# Mutating an antibody Fv against a Sphingomonas I78 family protein

The starting design was an antibody Fv set against a highly charged face of a Sphingomonas peptidase inhibitor I78 family protein.

Target: MTTVATYGLTAAAMIAALAGCATTPPPREPAGPCRVDEAVRMRYVGTRFRLPMRDEMRYATDSRIARVIRPGDITTQDFREDRLNILVDDARRVEGLRCG

Starting Fv: VH: QVQLQESGPELVKPGASVKISCKASGYTFTKDYISWVKQSNGKSLEWIGIIDMLNGKTNYNQKFKGKATLTVDQASSTAYMQLNSLTSEDSAVYYCVREGSGSPKSEYWGQGTTLTVSS VL: DIVLTQSPSSIYASLGERVTLTCKASQDILDELNWFQQKPGKSPKTLIYRASKLIDGVPSRFSGGGSGQDYSLTISSLEFEDIGIYYCLQMAYNSDTFGGGTRLEIK

Modelled complex:
């Protein structure tokens, strides 16, 4: 009876199989398309921008690249489906998140 | 003109607490941050932390967690810093610094509050 | 914490000289760097924000440059009122940090 593995895993094997689905290795590198859902907006918009957040938000939106846009920045008019735009004001508050 | 007015100098005994105020005037601040900075020996600068004047959210330098507590009174446009369990190491000039999002870009320093902890 | 290394520690320069101060960060700070001046007994005054942008009312002889980890402040023509200590400050990470300062004097 393989119950030792199952009991060592019962809570943990059923939970560990589910937890195995939930546990890392390192996250897969995001490739797009970029998606900003309301939970992500609520987490980041209105907060003070710190550079580590750029990569955090990139992963949270499945974006291959992210750029920070500050007041007065000249930006391209192109659209990139794999890019996150992080809009920041002069007080370094995150004002918005947009794919493109 | 925007000005930051800090409370006056403090002479206190070790073990006491002190509360330093920083009042903004010239504009109603609702989206600003107030940072606090310690300057020792007229040179050595350390960032203590920052408070969001809109929602009171704080972020502290780990070194100052437990030493400093930042609060805000939006109605009076006043930020506060309380320093606890004072020692002679806390003797310094303390500045508040306003980071605004307005135009033109402004960043204002208070006049400084000198704290002397006598032993 | 991010270390900011300022150099030189002191500058002695003549009136009208071009003066350049440097600030090197231990990691990329994505232009989240300010320069400020402090005169003895006075409150600091911010001159440059976001590495290169001039605070309104600051004389145009001041300019900021650099990117990544390497930043500079330039005074195109030194004046007596420019005497003081110049600091850089980074705000890109969870804790803001200051450089050690560069003292500027007229020789």

Residues are numbered sequentially along each chain, not by an antibody convention. Heavy-chain Tyr33 lay against target Arg48, Ala91 and Arg93, while heavy-chain Asp52 and Glu99 paired with target arginines. Light-chain Glu32 and Asp96 did likewise, and CDR-L3 made backbone hydrogen bonds with target Arg50 and Leu51.

All structures and binding outcomes here are computed predictions that await experimental testing. Each round was compared with the parent sequence, the best design up to that point.

## 1. Light-chain D28N + R50D + Y93L

This variant ranked far lower, with no reliable binding pose. Light-chain Arg50 had sat near target Arg70 but formed salt bridges with target Asp73 and Asp90, which an aspartate would probably repel. Light-chain Tyr93 had covered target Leu51 and Pro52, whereas Asp28 only grazed Leu51. No single mutation could be blamed.

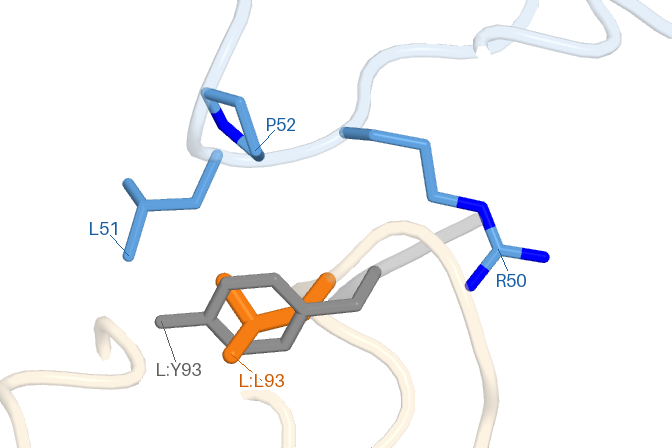
Light-chain Y93L beside target Arg50, Leu51 and Pro52, with the old side chain gray, the new one orange and target residues blue. In every panel, a dashed line is a polar contact in that particular model; the text follows the consensus of the predictions, so the two can differ.

## 2. Heavy-chain E99S with light-chain D28V + L30D

The combination ranked higher and became the parent sequence. Light-chain Asp30 kept the leucine's contact with target Leu51 and gained a salt bridge to target Arg54; Val28 remained peripheral. Heavy-chain Ser99 gave up salt bridges to target Arg48 and Arg92, and light-chain Arg50 lost its bonds to target Pro71 and Asp90. The new charge pair may have offset these losses, although it was never tested alone.

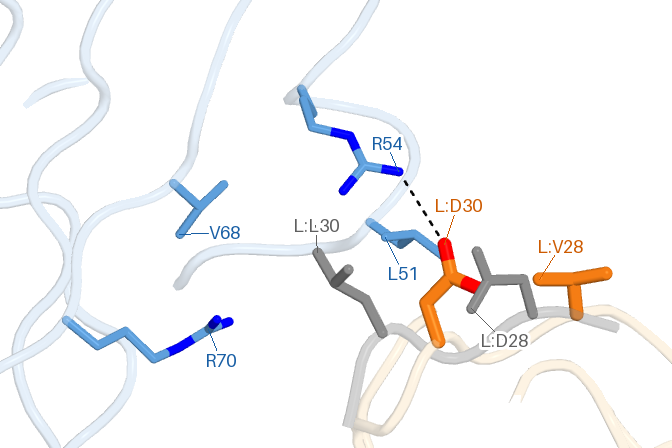
Light-chain L30D and D28V with target Leu51, Arg54, Val68 and Arg70.

## 3. Light-chain D30F + N94E + D96W

These mutations ranked far lower and yielded no dependable complex. Aromatic rings replaced the light-chain carboxylates that had paired with target Arg54 (Asp30) and target Arg48 and Arg50 (Asp96). Lost charge and added bulk were both plausible causes. Light-chain Asn94 had bonded to target Arg50 through its backbone.

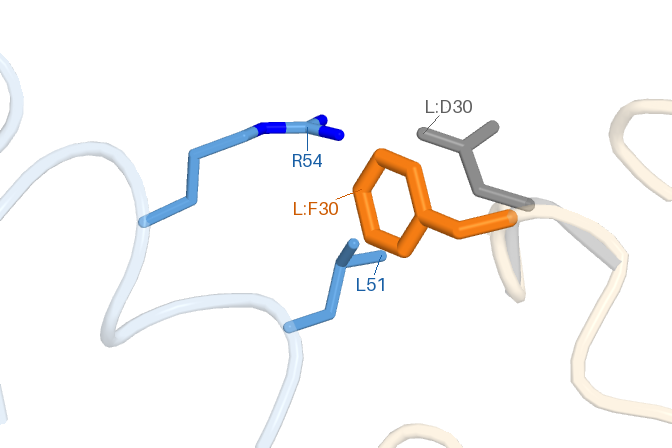
Light-chain D30F, overlaid on the parent's pose, near target Leu51 and Arg54.

## 4. Heavy-chain P104G with light-chain M91P

The pair ranked far below the parent sequence. Light-chain Met91 had rested on target Arg92 and made a backbone hydrogen bond to target Arg50; proline only brushed Arg48 and Arg92. Its short, constrained ring may have suited this loop poorly. Heavy-chain position 104 made no consistent contact either way, but glycine could have loosened CDR-H3.

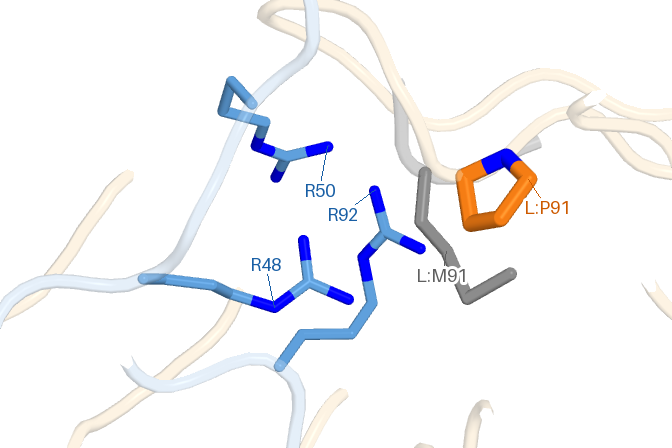
Light-chain M91P among target Arg48, Arg50 and Arg92.

## 5. Heavy-chain L54I

Isoleucine ranked lower. The leucine's faint contact with target Arg93 disappeared, and neighbouring interactions rearranged: heavy-chain Tyr33 left target Arg48 and Arg93 and bonded to Asp89, while heavy-chain Ile50 moved from target Arg48 to Ala91. Branching nearer the backbone may have disturbed CDR-H2.

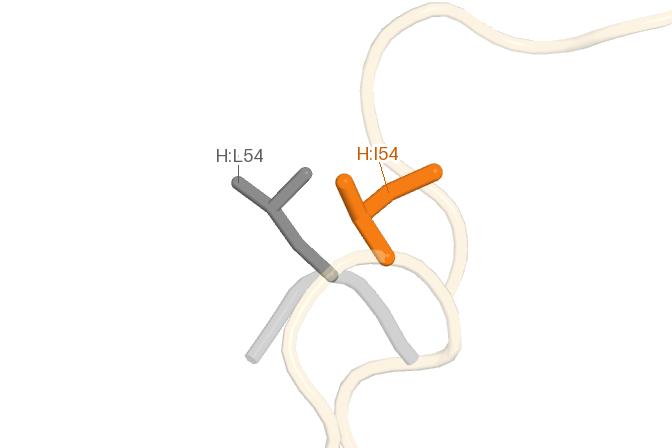
Heavy-chain L54I, with the old binder overlaid on the new pose and no target residue near enough to draw.

## 6. Heavy-chain D32H + I50L + D52R

A far lower ranking followed, and the Fv could not be placed reliably. Heavy-chain Asp52 had formed a salt bridge with target Arg93, so arginine probably turned attraction into repulsion. Changes to heavy-chain Ile50, which lay on target Arg48, and to the marginal Asp32 may also have contributed.

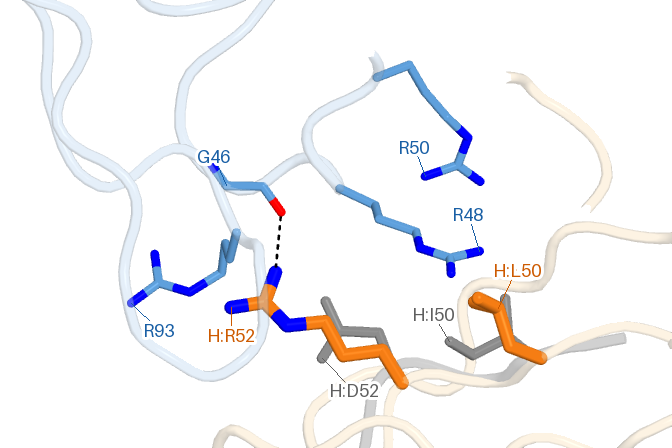
Heavy-chain D52R and I50L with target Gly46, Arg48, Arg50 and Arg93.

## 7. Heavy-chain Y33L + S103D + E107D

This set ranked lower. Heavy-chain Leu33 still touched target Arg48 and Ala91 but no longer reached Arg93, suggesting that a broad ring spanned the site better. Heavy-chain positions 103 and 107 had no persistent contacts before or after, though indirect effects remained possible.

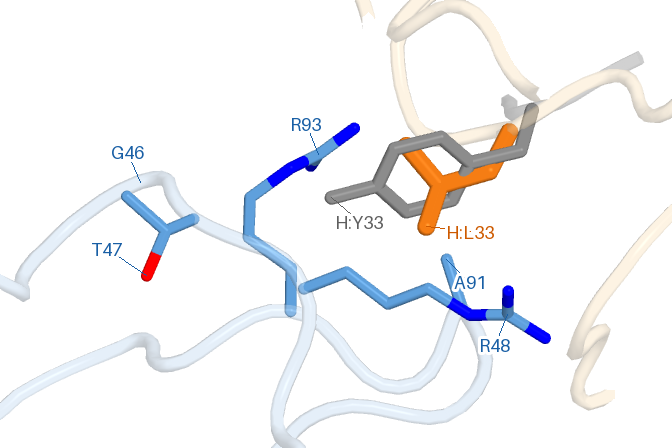
Heavy-chain Y33L facing target Gly46, Thr47, Arg48, Ala91 and Arg93.

## 8. Heavy-chain G100F + P104K with light-chain Y93Q

The parent sequence ranked above this variant. Light-chain Gln93 preserved the tyrosine's contacts with target Arg50 and Pro52. Heavy-chain Phe100 lost the glycine's slight contact with target Asp90 and Ala91, Lys104 found no partner, and Ser101 left target Asp89. A reshaped CDR-H3 was one possible explanation.

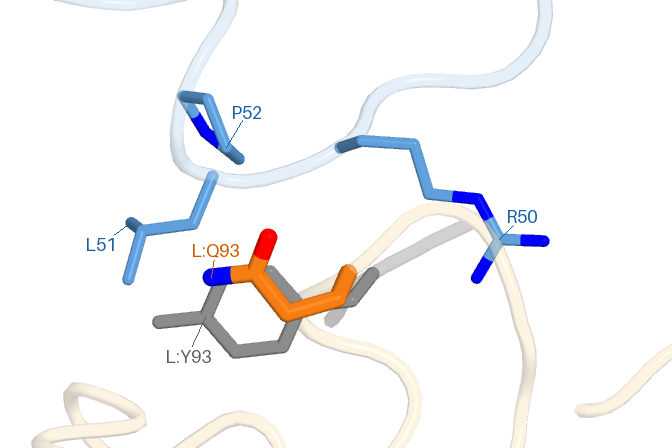
Light-chain Y93Q next to target Arg50, Leu51 and Pro52.

## 9. Light-chain I29T + D30H + D96G

These substitutions ranked far lower, leaving the pose uncertain. Light-chain Ile29 had only skimmed target Leu51, but Asp30 and Asp96 had paired with target arginines. As in round 3, both acids were removed, now without a bulky residue at 96, which pointed to lost charge as a shared cause.

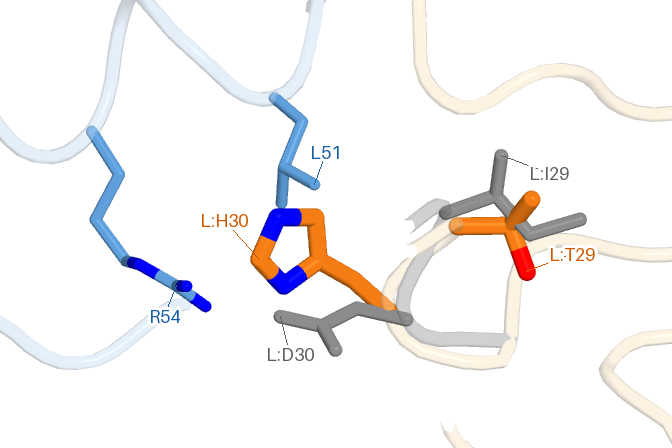
Light-chain D30H and I29T, overlaid on the parent's pose, near target Leu51 and Arg54.

## 10. Heavy-chain G100S

Serine ranked lower than glycine. It still grazed target Asp90 but no longer Ala91, and the pose shifted, taking heavy-chain Tyr33 and Ile50 off target Arg48. Together with round 8, this suggested that CDR-H3 benefited from glycine's small size or backbone freedom here.

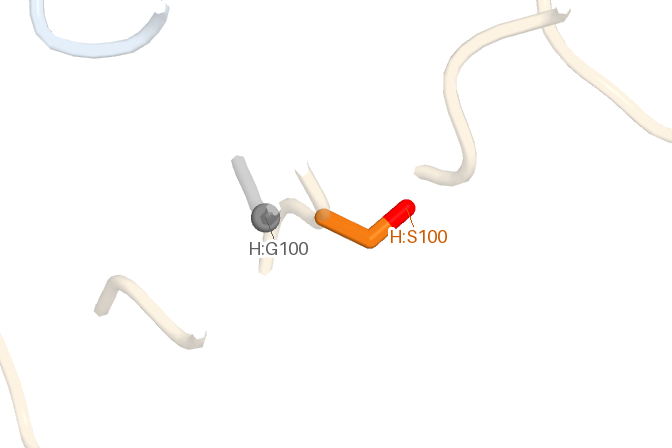
Heavy-chain G100S, with the old binder overlaid on the new pose and no target residue within drawing range.

## 11. Heavy-chain S101E

The mutation ranked lower. Heavy-chain Ser101 had nestled against target Asp89, whereas glutamate lost that contact and approached target Glu95. Repulsion from this acidic patch was the likely cost.

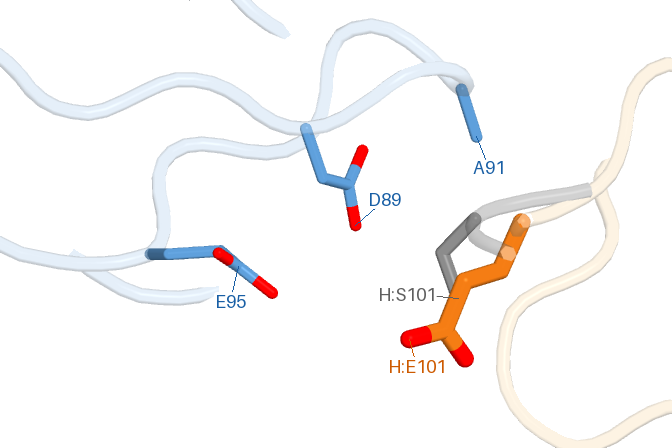
Heavy-chain S101E with target Asp89, Ala91 and Glu95.

## 12. Heavy-chain K31R + S101A

Together these ranked lower. In the parent sequence, heavy-chain Lys31 formed a salt bridge with target Glu95; arginine instead lay against the similarly charged target Arg93. Heavy-chain Ala101 lost the contact with target Asp89 and only grazed Ala91. Either change could have mattered.

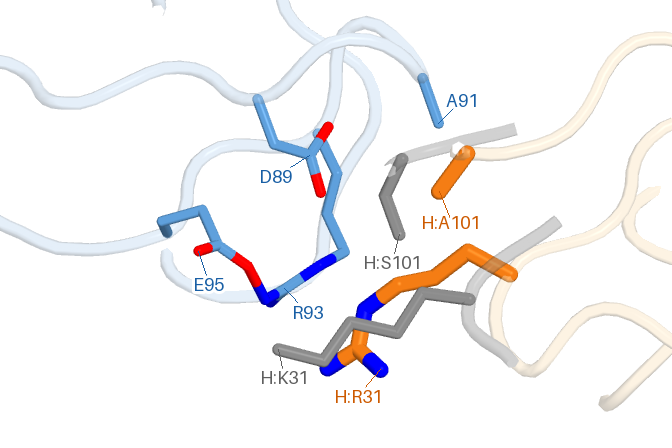
Heavy-chain K31R and S101A with target Asp89, Ala91, Arg93 and Glu95.

## 13. Heavy-chain S101A with light-chain D96Y

This variant ranked far lower and had no trustworthy pose. Tyrosine removed the carboxylate that had bridged target Arg48 and Arg50. Because S101A had accompanied a smaller decline in round 12, losing light-chain Asp96 was the stronger suspect, consistent with rounds 3 and 9.

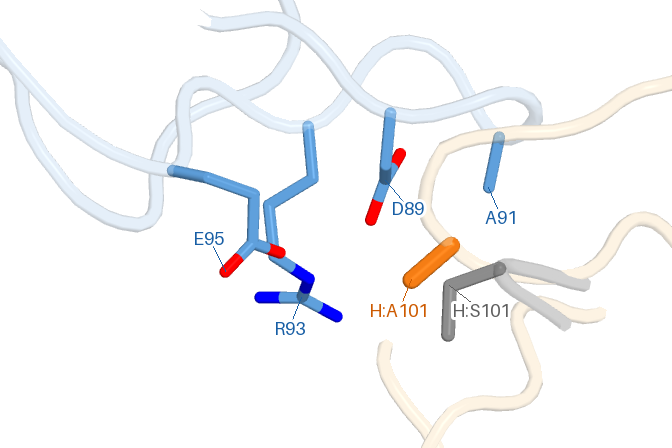
Heavy-chain S101A, overlaid on the parent's pose, with target Asp89, Ala91, Arg93 and Glu95.

## 14. Heavy-chain S99F

Phenylalanine ranked about level with the parent sequence and was not kept. It brushed target Asp90 where serine had brushed Ala91. Heavy-chain Lys31 switched from target Glu95 to Asp89, and heavy-chain Arg98 paired with target Asp90, but packing by heavy-chain Tyr33 and Ser101 diminished. Gains and losses apparently balanced.

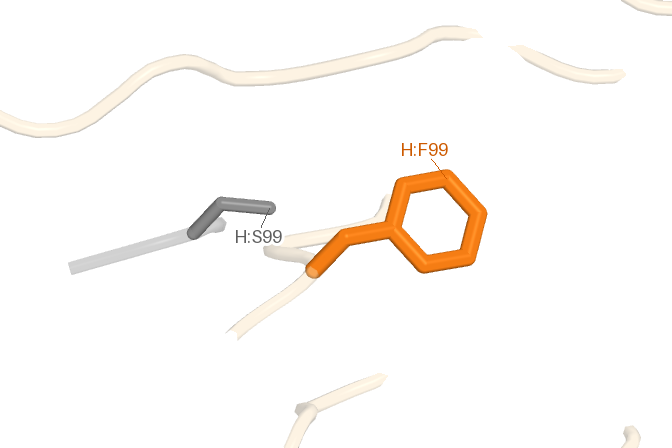
Heavy-chain S99F, with no target residue close enough to show.

## 15. Heavy-chain Y33F

This mutation ranked higher and was carried forward. Phenylalanine lay against target Arg48, Ala91 and Arg93 just as tyrosine had, so the contacts did not explain the gain. Alongside round 7, it suggested that the ring was useful and the hydroxyl dispensable.

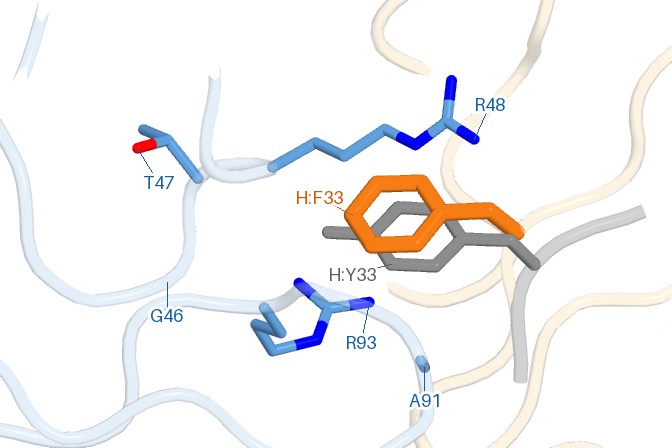
Heavy-chain Y33F against target Gly46, Thr47, Arg48, Ala91 and Arg93.

## 16. Heavy-chain K105L with light-chain S95P

The pair ranked higher still and became the parent sequence. Heavy-chain Leu105 surrendered the lysine's salt bridge to target Asp90 but lay against both Asp90 and Ala91. Light-chain position 95 stayed clear of the target, yet proline may have stiffened CDR-L3, where Tyr93 regained contact with target Leu51. Their contributions could not be separated.

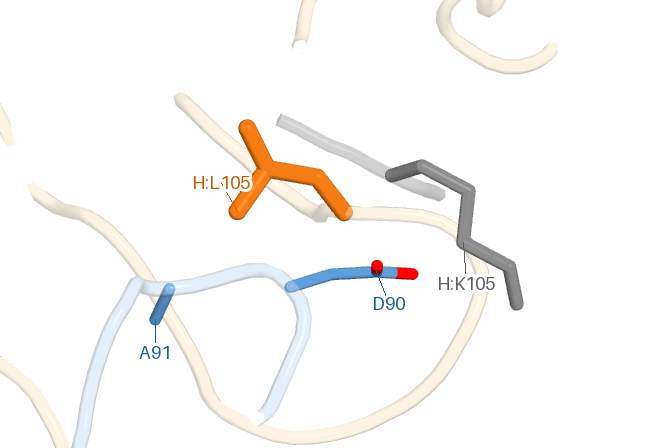
Heavy-chain K105L beside target Asp90 and Ala91.

## 17. Heavy-chain P104G with light-chain M91P

Repeated on the newer parent sequence, the round 4 mutations again ranked far lower, this time without a credible pose. Heavy-chain Pro104 had lightly touched target Asp90, while light-chain Met91 had engaged target Arg50 and Arg92. Altered loop geometry was again a plausible cause.

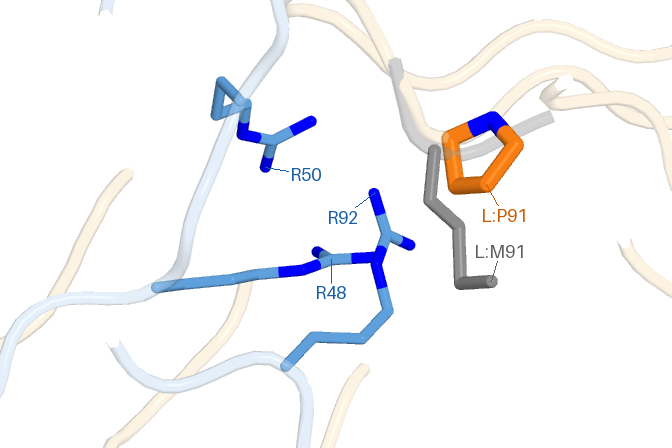
Light-chain M91P with target Arg48, Arg50 and Arg92.

## The final design and the target's preferences

The round 16 design was the best overall. It ranked far higher than the start, with moderate confidence in its predicted interface, and carried heavy-chain Y33F + E99S + K105L and light-chain D28V + L30D + S95P.

Final Fv: VH: QVQLQESGPELVKPGASVKISCKASGYTFTKDFISWVKQSNGKSLEWIGIIDMLNGKTNYNQKFKGKATLTVDQASSTAYMQLNSLTSEDSAVYYCVRSGSGSPLSEYWGQGTTLTVSS VL: DIVLTQSPSSIYASLGERVTLTCKASQVIDDELNWFQQKPGKSPKTLIYRASKLIDGVPSRFSGGGSGQDYSLTISSLEFEDIGIYYCLQMAYNPDTFGGGTRLEIK

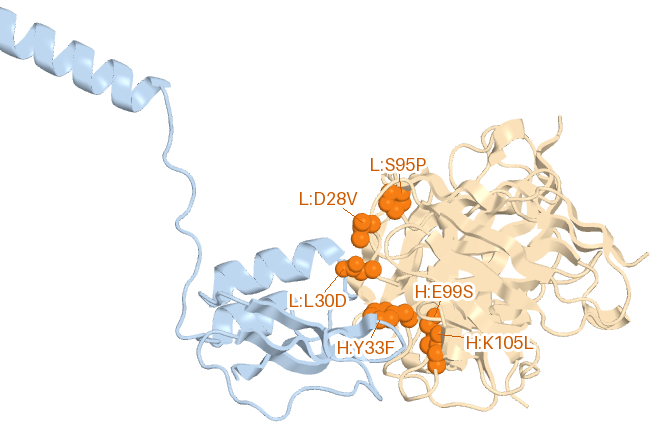
The final complex, with the target pale blue, the binder pale orange and side chains differing from the start as orange spheres.

The predictions favored acids facing the target's arginines: light-chain Asp96 at Arg48 and Arg50, Asp30 at Arg54, Glu32 at Arg70 and Arg92, and heavy-chain Asp52 at Arg93. The target's acids were matched by light-chain Arg50 at Asp73 and Asp90, and by heavy-chain Lys31 at Glu95.

For packing, they favored phenylalanine at heavy-chain 33 against target Arg48 and Arg93, leucine at heavy-chain 105 over target Asp90 and Ala91, and light-chain Met91 and Tyr93 within a CDR-L3 whose backbone bonded to target Arg50 and Leu51. Several of these preferences rested on combined mutations or contacts alone.

The predictions disfavored removing or reversing the charges at light-chain 30, 50 and 96 or heavy-chain 52, and placing glutamate at heavy-chain 101. They also argued against replacing heavy-chain Gly100, changing heavy-chain Leu54 to isoleucine, or combining light-chain M91P with heavy-chain P104G.